Mutations in a helical minibinder designed against YdeE

The starting design is a 63-residue minibinder that lays its second helix across a largely helical face of the target, with its first helix in support. The target is YdeE from Gracilibacillus, a putative transcriptional regulator, and the sequence used may be a single domain of it. No binding was measured, and all structures and outcomes described here come from computational prediction.

Target sequence: MKKVKKDGFTAVGLIVKQDWEGLIREMPVKWDIFKNHVTEIENRKTNVMMDISLKQQHGIYTQFICAETDDHASVPNGMQMQKIPTHHYLHHLHHGSLVGIAETFGEMYQYGKDNGIELENMKIDIGYTIQGNETHHDLYIKITD

Starting design: MREGETLRERYRRILRIARRASADYERRKDTASPRERFRLAYRVKEGGPALLDLASLIEEEER

This is the structural model for those sequences.
Amino acid sequence: MKKVKKDGFTAVGLIVKQDWEGLIREMPVKWDIFKNHVTEIENRKTNVMMDISLKQQHGIYTQFICAETDDHASVPNGMQMQKIPTHHYLHHLHHGSLVGIAETFGEMYQYGKDNGIELENMKIDIGYTIQGNETHHDLYIKITD
Amino acid sequence: MREGETLRERYRRILRIARRASADYERRKDTASPRERFRLAYRVKEGGPALLDLASLIEEEER
């Protein structure tokens, strides 16, 4: 696990704003929609997609299913563009499938606690593919500045 | 959010649901279509963050 500065970037995708039960219901549906339309996003910087937990407030989660683009990308109908600021993060490469990610995030928060690194709720999960056959995810948890 | 539910009651409820999601994934992962397998796996993924958030709030409340 390593502290890194990640420069600000632009991404295009779908927002899901729900309580936890709503996330369980809606996120798989929105992921399916996004995967079916991701190729409509011109000027994508990579072939992998991201799941960003932008914030959690009063039991409401704001998730962003997205792909990184340049600042000039066209935004397909039904999608939106977000600019993620430059921040410092705790970074870890998760080796494994999607079902193991929750445990890996838990280990990252514990590492922060054990090492005096104050971690926030904002998280970035990079590595999703259209086929769903990914075996690695780059995980980032925002460090308090 | 359920009216009158304490943080510890919410934690226990979400933990129970997350455990069921894990059992469902394990039972169906080898026979489910790729789309359904993703849906099942994603439900397992979402349990952890909620429980971590609640654990932190419970610690703060009980300090």

On the binder's second helix, F38 and Y42 lie against a hydrophobic patch that includes target W31 and L98, while K45 forms a salt bridge with target D51. Binder I14, I17 and A50 gather around target W20, and binder Y25 and V44 meet target V99. A script chooses the mutations, and each round is built on and compared with the best design so far.

Round 1 makes R35Q on the binder's second helix, where the arginine rests against target D32 and forms a salt bridge with it. The mutation is predicted to be tolerated, with about the same result, and it is not kept. The neutral glutamine only grazes D32, which suggests that this salt bridge contributes little.

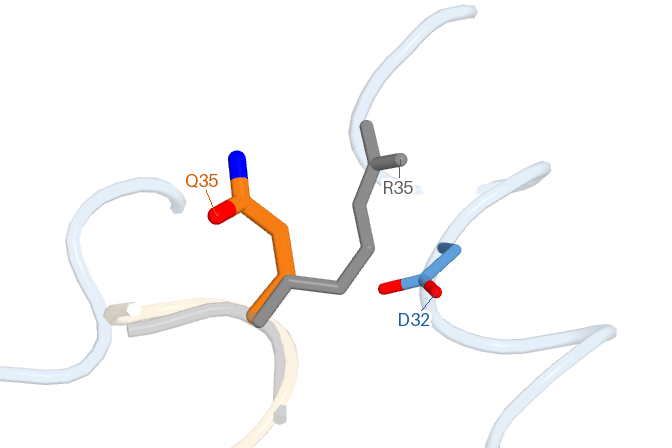
R35Q beside target D32, with the old side chain in gray, the new one in orange and target residues in blue. Only one of the repeated predictions is pictured each time, with dashes for its possible hydrogen bonds; a bond that most other predictions lack is treated as absent in the text.

Round 2 introduces E46K, also on the second helix. The glutamate makes a backbone hydrogen bond with target W20 and touches target I24, but lies near the like charge of target D51. The change is predicted to strengthen binding and is carried forward. The lysine retains both contacts, reaches target L23 and hydrogen bonds to target Q63, while binder K45 gains a hydrogen bond to target Y128. Relief of charge repulsion and the added contacts are both plausible causes in this pose.

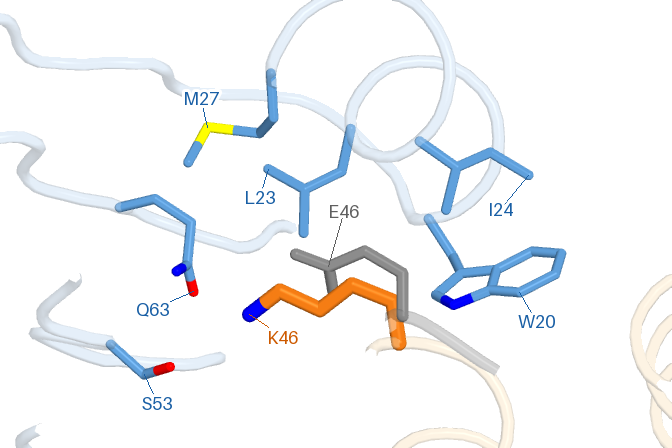
E46K with target W20, L23, I24, M27, S53 and Q63.

In round 3, F38E replaces the binder ring that lies against target P28, W31, L98 and Y128. This is predicted to be severely damaging and is discarded. The glutamate forms a salt bridge with target K35, but gives up the hydrophobic contacts and sits close to target E134. Lost packing together with repulsion between the two acids probably outweighs the new ion pair.

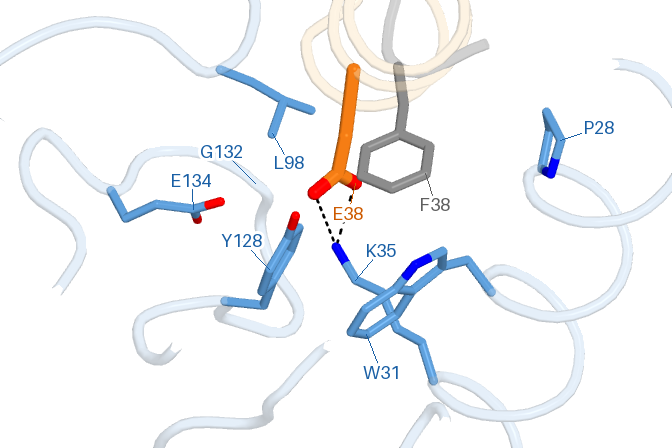
F38E with target P28, W31, K35, L98, Y128, G132 and E134.

Round 4 combines R35K, R39Y and Y42F. Binder R35 pairs with target D32, and R39 touches target P28. Binder Y42 lies among target M27, P28, W31 and L98 and hydrogen bonds to target D51. The variant is expected to be a weaker binder and is set aside. The replacements at 35 and 39 preserve the old contacts, whereas F42, lacking a hydroxyl, loses D51 and also W31. That makes Y42F the likeliest cause, although it is not tested alone.

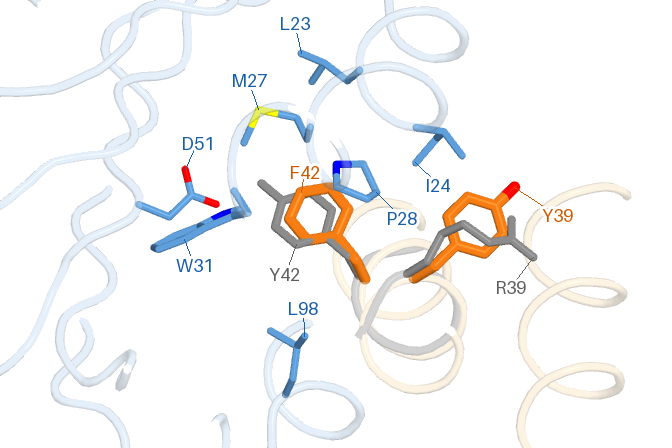
Y42F and R39Y with target L23, I24, M27, P28, W31, D51 and L98.

Round 5 changes three positions on the second helix with R43A, K46F and G47A. Binder R43 only brushes target I24, as G47 does target W20, while K46 contacts target W20, L23, I24 and Q63. Together the mutations are predicted to be advantageous, and all three are kept. Binder A43 fits against I24 and makes a backbone hydrogen bond with W20, F46 meets target L23, Y61 and Q63, and A47 remains marginal. Elsewhere, binder Y25, E26 and R35 gain contacts with target L98, S97 and V29, respectively. The helix may be seating more closely, but this round cannot apportion the credit.

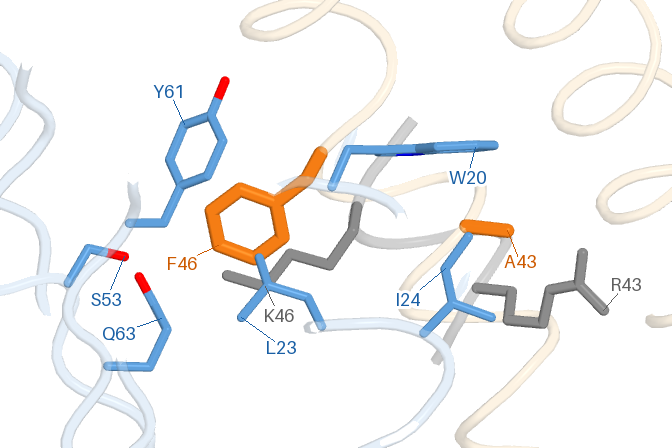
K46F and R43A with target W20, L23, I24, S53, Y61 and Q63.

Round 6 makes A43R alone, restoring arginine where the alanine contacts target W20 and I24. The reversal is predicted to weaken binding greatly and is dropped. The arginine still touches I24, but the backbone hydrogen bond disappears, as do the contacts just gained by binder Y25, E26 and R35. In this background a small side chain at 43 appears important, perhaps because it lets the backbone approach W20.

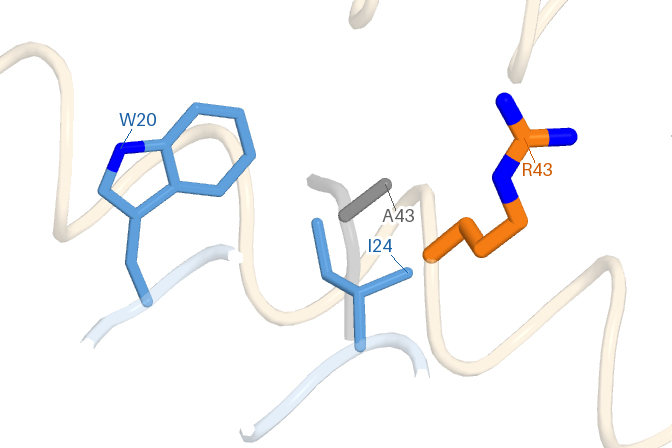
A43R with target W20 and I24.

Round 7 pairs F46W with A47Q. Binder F46 lies against target L23, Y61 and Q63, and A47 is at the edge of target W20. A much weaker binder is expected, so neither mutation is retained. The tryptophan keeps the same partners and adds a backbone hydrogen bond with W20, which the glutamine also touches. These local contacts do not explain the result. The recent gains at binder Y25, E26 and R35 are again lost, so the added bulk may alter how the binder sits.

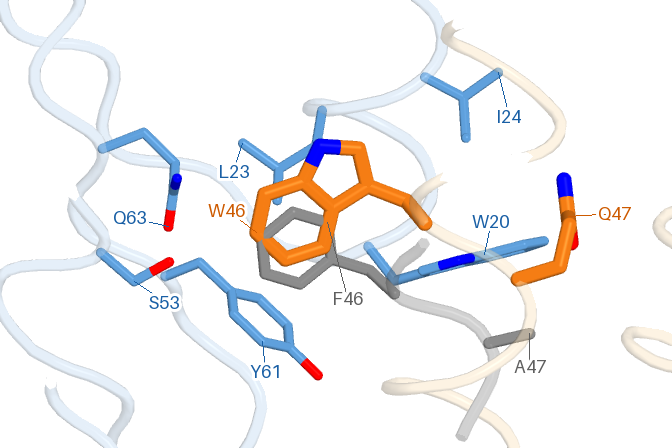
F46W and A47Q with target W20, L23, I24, S53, Y61 and Q63.

Round 8 makes I14E on the first helix and A43Q on the second. Both original residues contact target W20, and A43 also meets target I24. The pair is predicted to be highly damaging and is not kept. Binder E14 still touches W20 but brings a negative charge near target E21. Binder Q43 loses the backbone hydrogen bond, as arginine did. Either mutation could be responsible, and the result is consistent with limited room at 43.

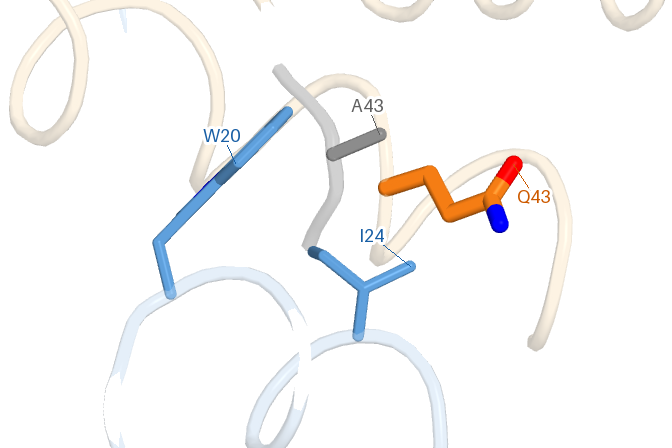
A43Q with target W20 and I24.

Round 9 brings together I14N, I17A and F38V. The binder's two isoleucines flank target W20, and F38 spans target P28, W31, K35, L98 and Y128. The combination is predicted to weaken binding sharply and is abandoned. Binder N14 and A17 still reach W20, though with less nonpolar surface, while V38 keeps only P28. Valine is probably too short for this site and is also a poor helix former, but the three effects cannot be separated.

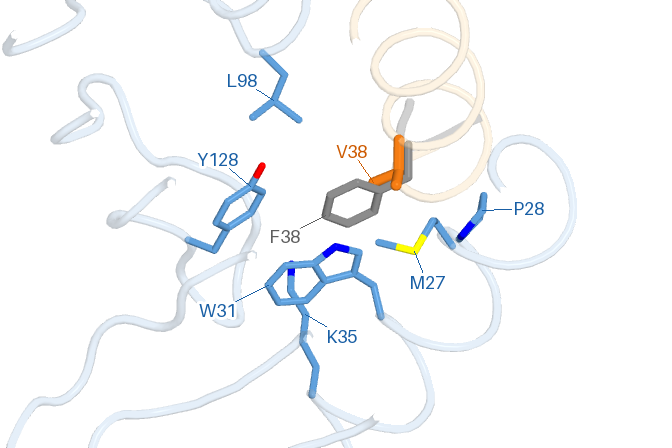
F38V with target M27, P28, W31, K35, L98 and Y128.

Round 10 consists of R2Q, A43R and K45R. Binder R2, in a loop, has no lasting contact with the target, and A43 meets target W20 and I24. Binder K45 forms salt bridges with target D51 and D125 and a hydrogen bond with target Y128. This variant is expected to be a far weaker binder and is discarded. Binder Q2 stays clear of the target, and R43 again loses the backbone bond. Binder R45 keeps D125 and Y128 but trades D51 for contact with target L98 and I101. Since A43R alone gives a large predicted loss, little can be concluded about K45R.

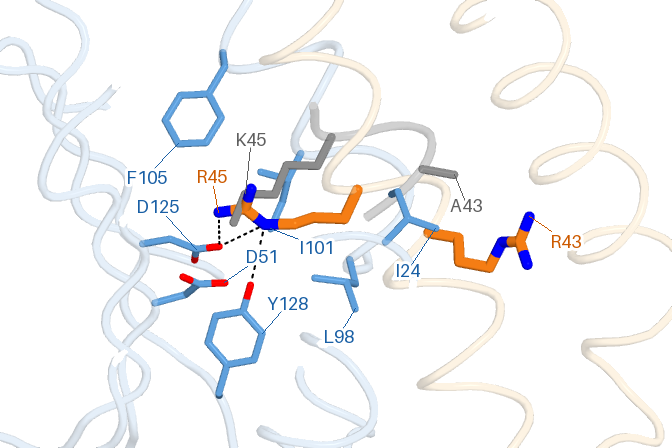
K45R and A43R with target I24, D51, L98, I101, F105, D125 and Y128.

Round 11 makes F46E and P49L on the second helix. Both original residues touch target Y61, and F46 also meets target L23 and Q63. The pair is predicted to strengthen binding and enters the best design so far. The pose shifts, placing binder L49 against target A102 and F105, and binder E46 along target L23, I24 and M27. Binder I14 and I17 leave target W20. Leucine suits the newly reached hydrophobic surface, and removing a proline may regularize the helix. The glutamate is once more near target D51, so P49L is the more plausible source of the gain, though it is not isolated.

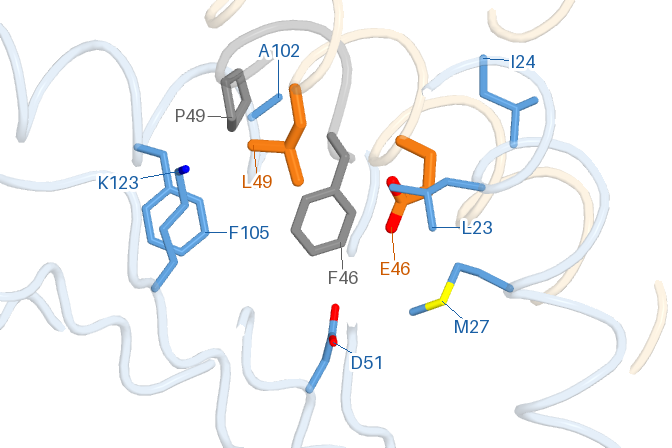
F46E and P49L with target L23, I24, M27, D51, A102, F105 and K123, with the old binder laid onto the new pose.

In round 12, A50F enlarges a binder residue that touches target W20. Predicted binding is essentially unchanged, and the alanine stays. The ring contacts both W20 and target Y61, and binder I14 and I17 return to W20. However, binder R10 leaves W20 and binder Y42 loses a hydrogen bond to target W31, so gains and losses may cancel.

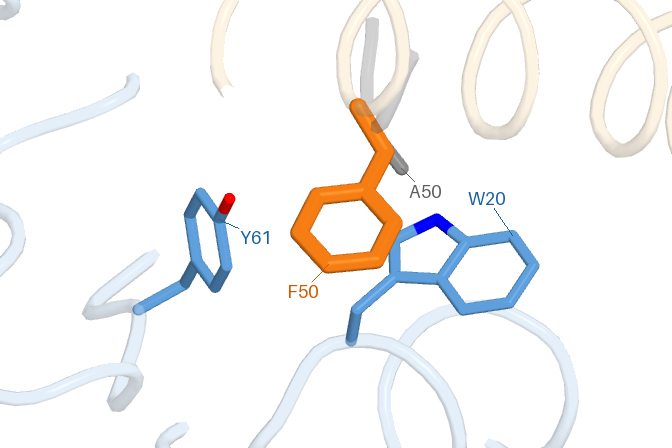
A50F with target W20 and Y61.

Round 13 makes L49E, where the binder's leucine rests on target A102 and F105. The mutation is predicted to be damaging and is not adopted. The glutamate keeps both neighbours and adds a salt bridge with target K123, but binder K45 loses its bonds to target D125 and Y128. A charge on this nonpolar patch, with the disturbance to K45, seems to cost more than the salt bridge returns.

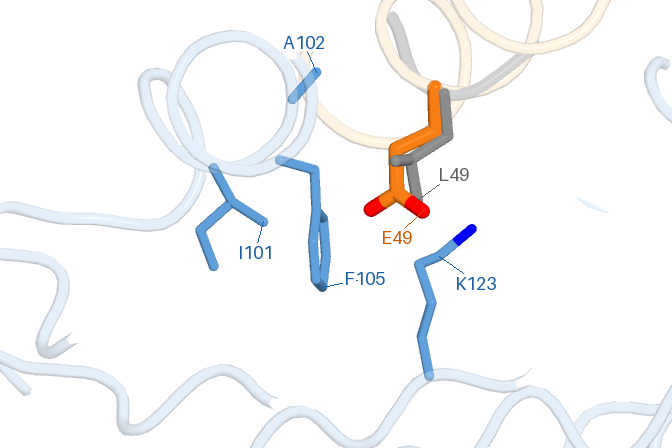
L49E with target I101, A102, F105 and K123.

Round 14 combines Y25P and L49R. Binder Y25, on the first helix, touches target V99, and L49 sits on target A102 and F105. Binding is predicted to weaken greatly, and both mutations are dropped. The proline makes no stable contact and may distort its helix. The arginine turns toward target L23, S53, Y61 and Q63, near the like charge of target K123, and binder L52 loses target F105 and Y109. This fits a preference for a nonpolar residue at 49, although the proline may share the blame.

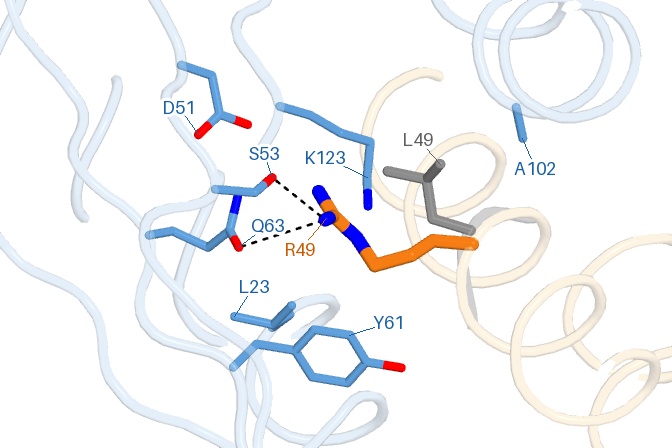
L49R with target L23, D51, S53, Y61, Q63, A102 and K123.

Round 15 makes R35N and A47G. Binder R35 forms its salt bridge with target D32, and A47 now lies against target I24. The result is expected to be a stronger binder, and both mutations are carried forward. Binder N35 has no persistent contact and G47 only skims I24, but binder R39 takes over the salt bridge with D32 and binder I17 meets target E21. The smaller residues may permit a better fit, though the contacts do not clearly account for the gain.

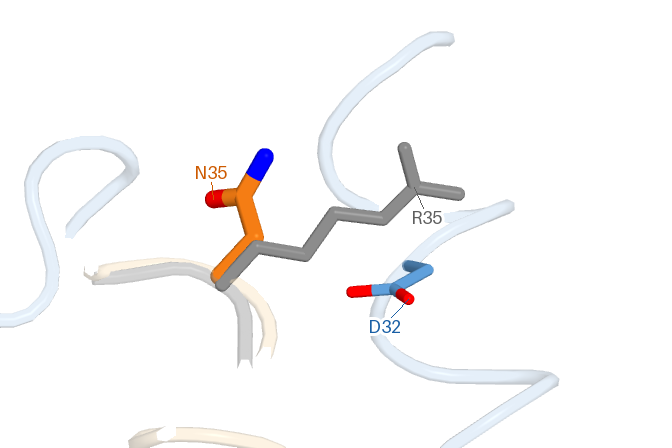
R35N beside target D32.

Round 16 introduces M1H and F38K. Binder M1 makes a backbone hydrogen bond with target D19 and touches target G59, while F38 contacts target W31, K35, L98 and Y128. The pair is predicted to be tolerated without a clear gain and is not kept. The histidine loses the terminal contacts, and binder Y42 loses its hydrogen bonds to target W31 and D51. The lysine still touches L98, hydrogen bonds to the backbone of target G132 and forms a salt bridge with target E134. Its long aliphatic chain and complementary charge may compensate for the missing ring in a way that glutamate cannot.

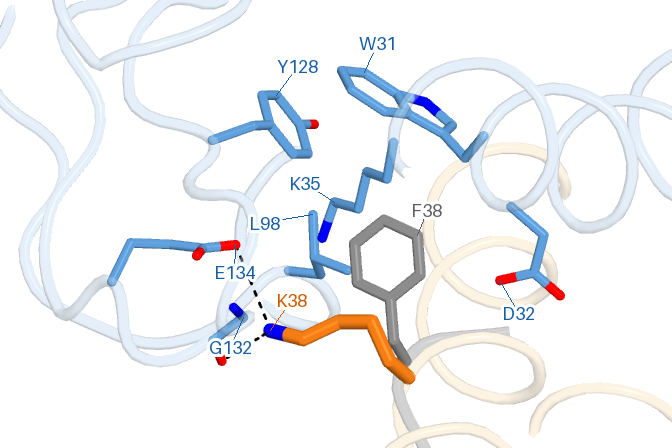
F38K with target W31, D32, K35, L98, Y128, G132 and E134.

The best design overall is that of round 15, which has a confidently modelled interface and is predicted to bind far better than the start. Positions 46 and 47 have returned to their original residues, so it differs only by R35N, R43A and P49L.

Final design: MREGETLRERYRRILRIARRASADYERRKDTASPNERFRLAYAVKEGGLALLDLASLIEEEER

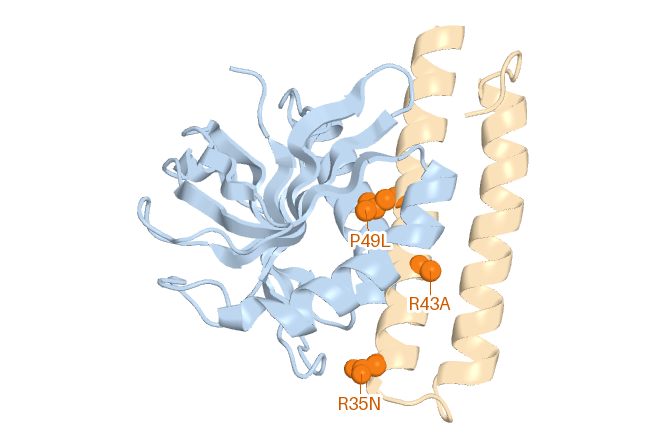
The final complex, with the target in pale blue, the binder in pale orange and the side chains that differ from the start as orange spheres.

Against this target, the predictions favor a binder whose second helix carries most of the interface. Binder position 38 needs a long or large side chain that reaches target L98, with phenylalanine serving well and lysine a possible alternative. Tyrosine at 42 combines packing with hydrogen bonds to target W31 and D51, and lysine at 45 pairs with the acidic target residues D51 and D125. Leucine is favored at 49, covering target A102 and F105 beside binder L52. Alanine is favored at 43, on evidence from before the pose shift. The best residue at 46 depends on its surroundings, position 50 accepts either alanine or phenylalanine, and position 35 need not be charged.

The predictions argue against an acid at binder position 38, a long side chain at 43 and a charge at 49. Less certainly, because these changes come only in combinations, they disfavor valine at 38, loss of the hydroxyl at 42, added bulk at 46 and 47, polar residues at 14 and proline at 25.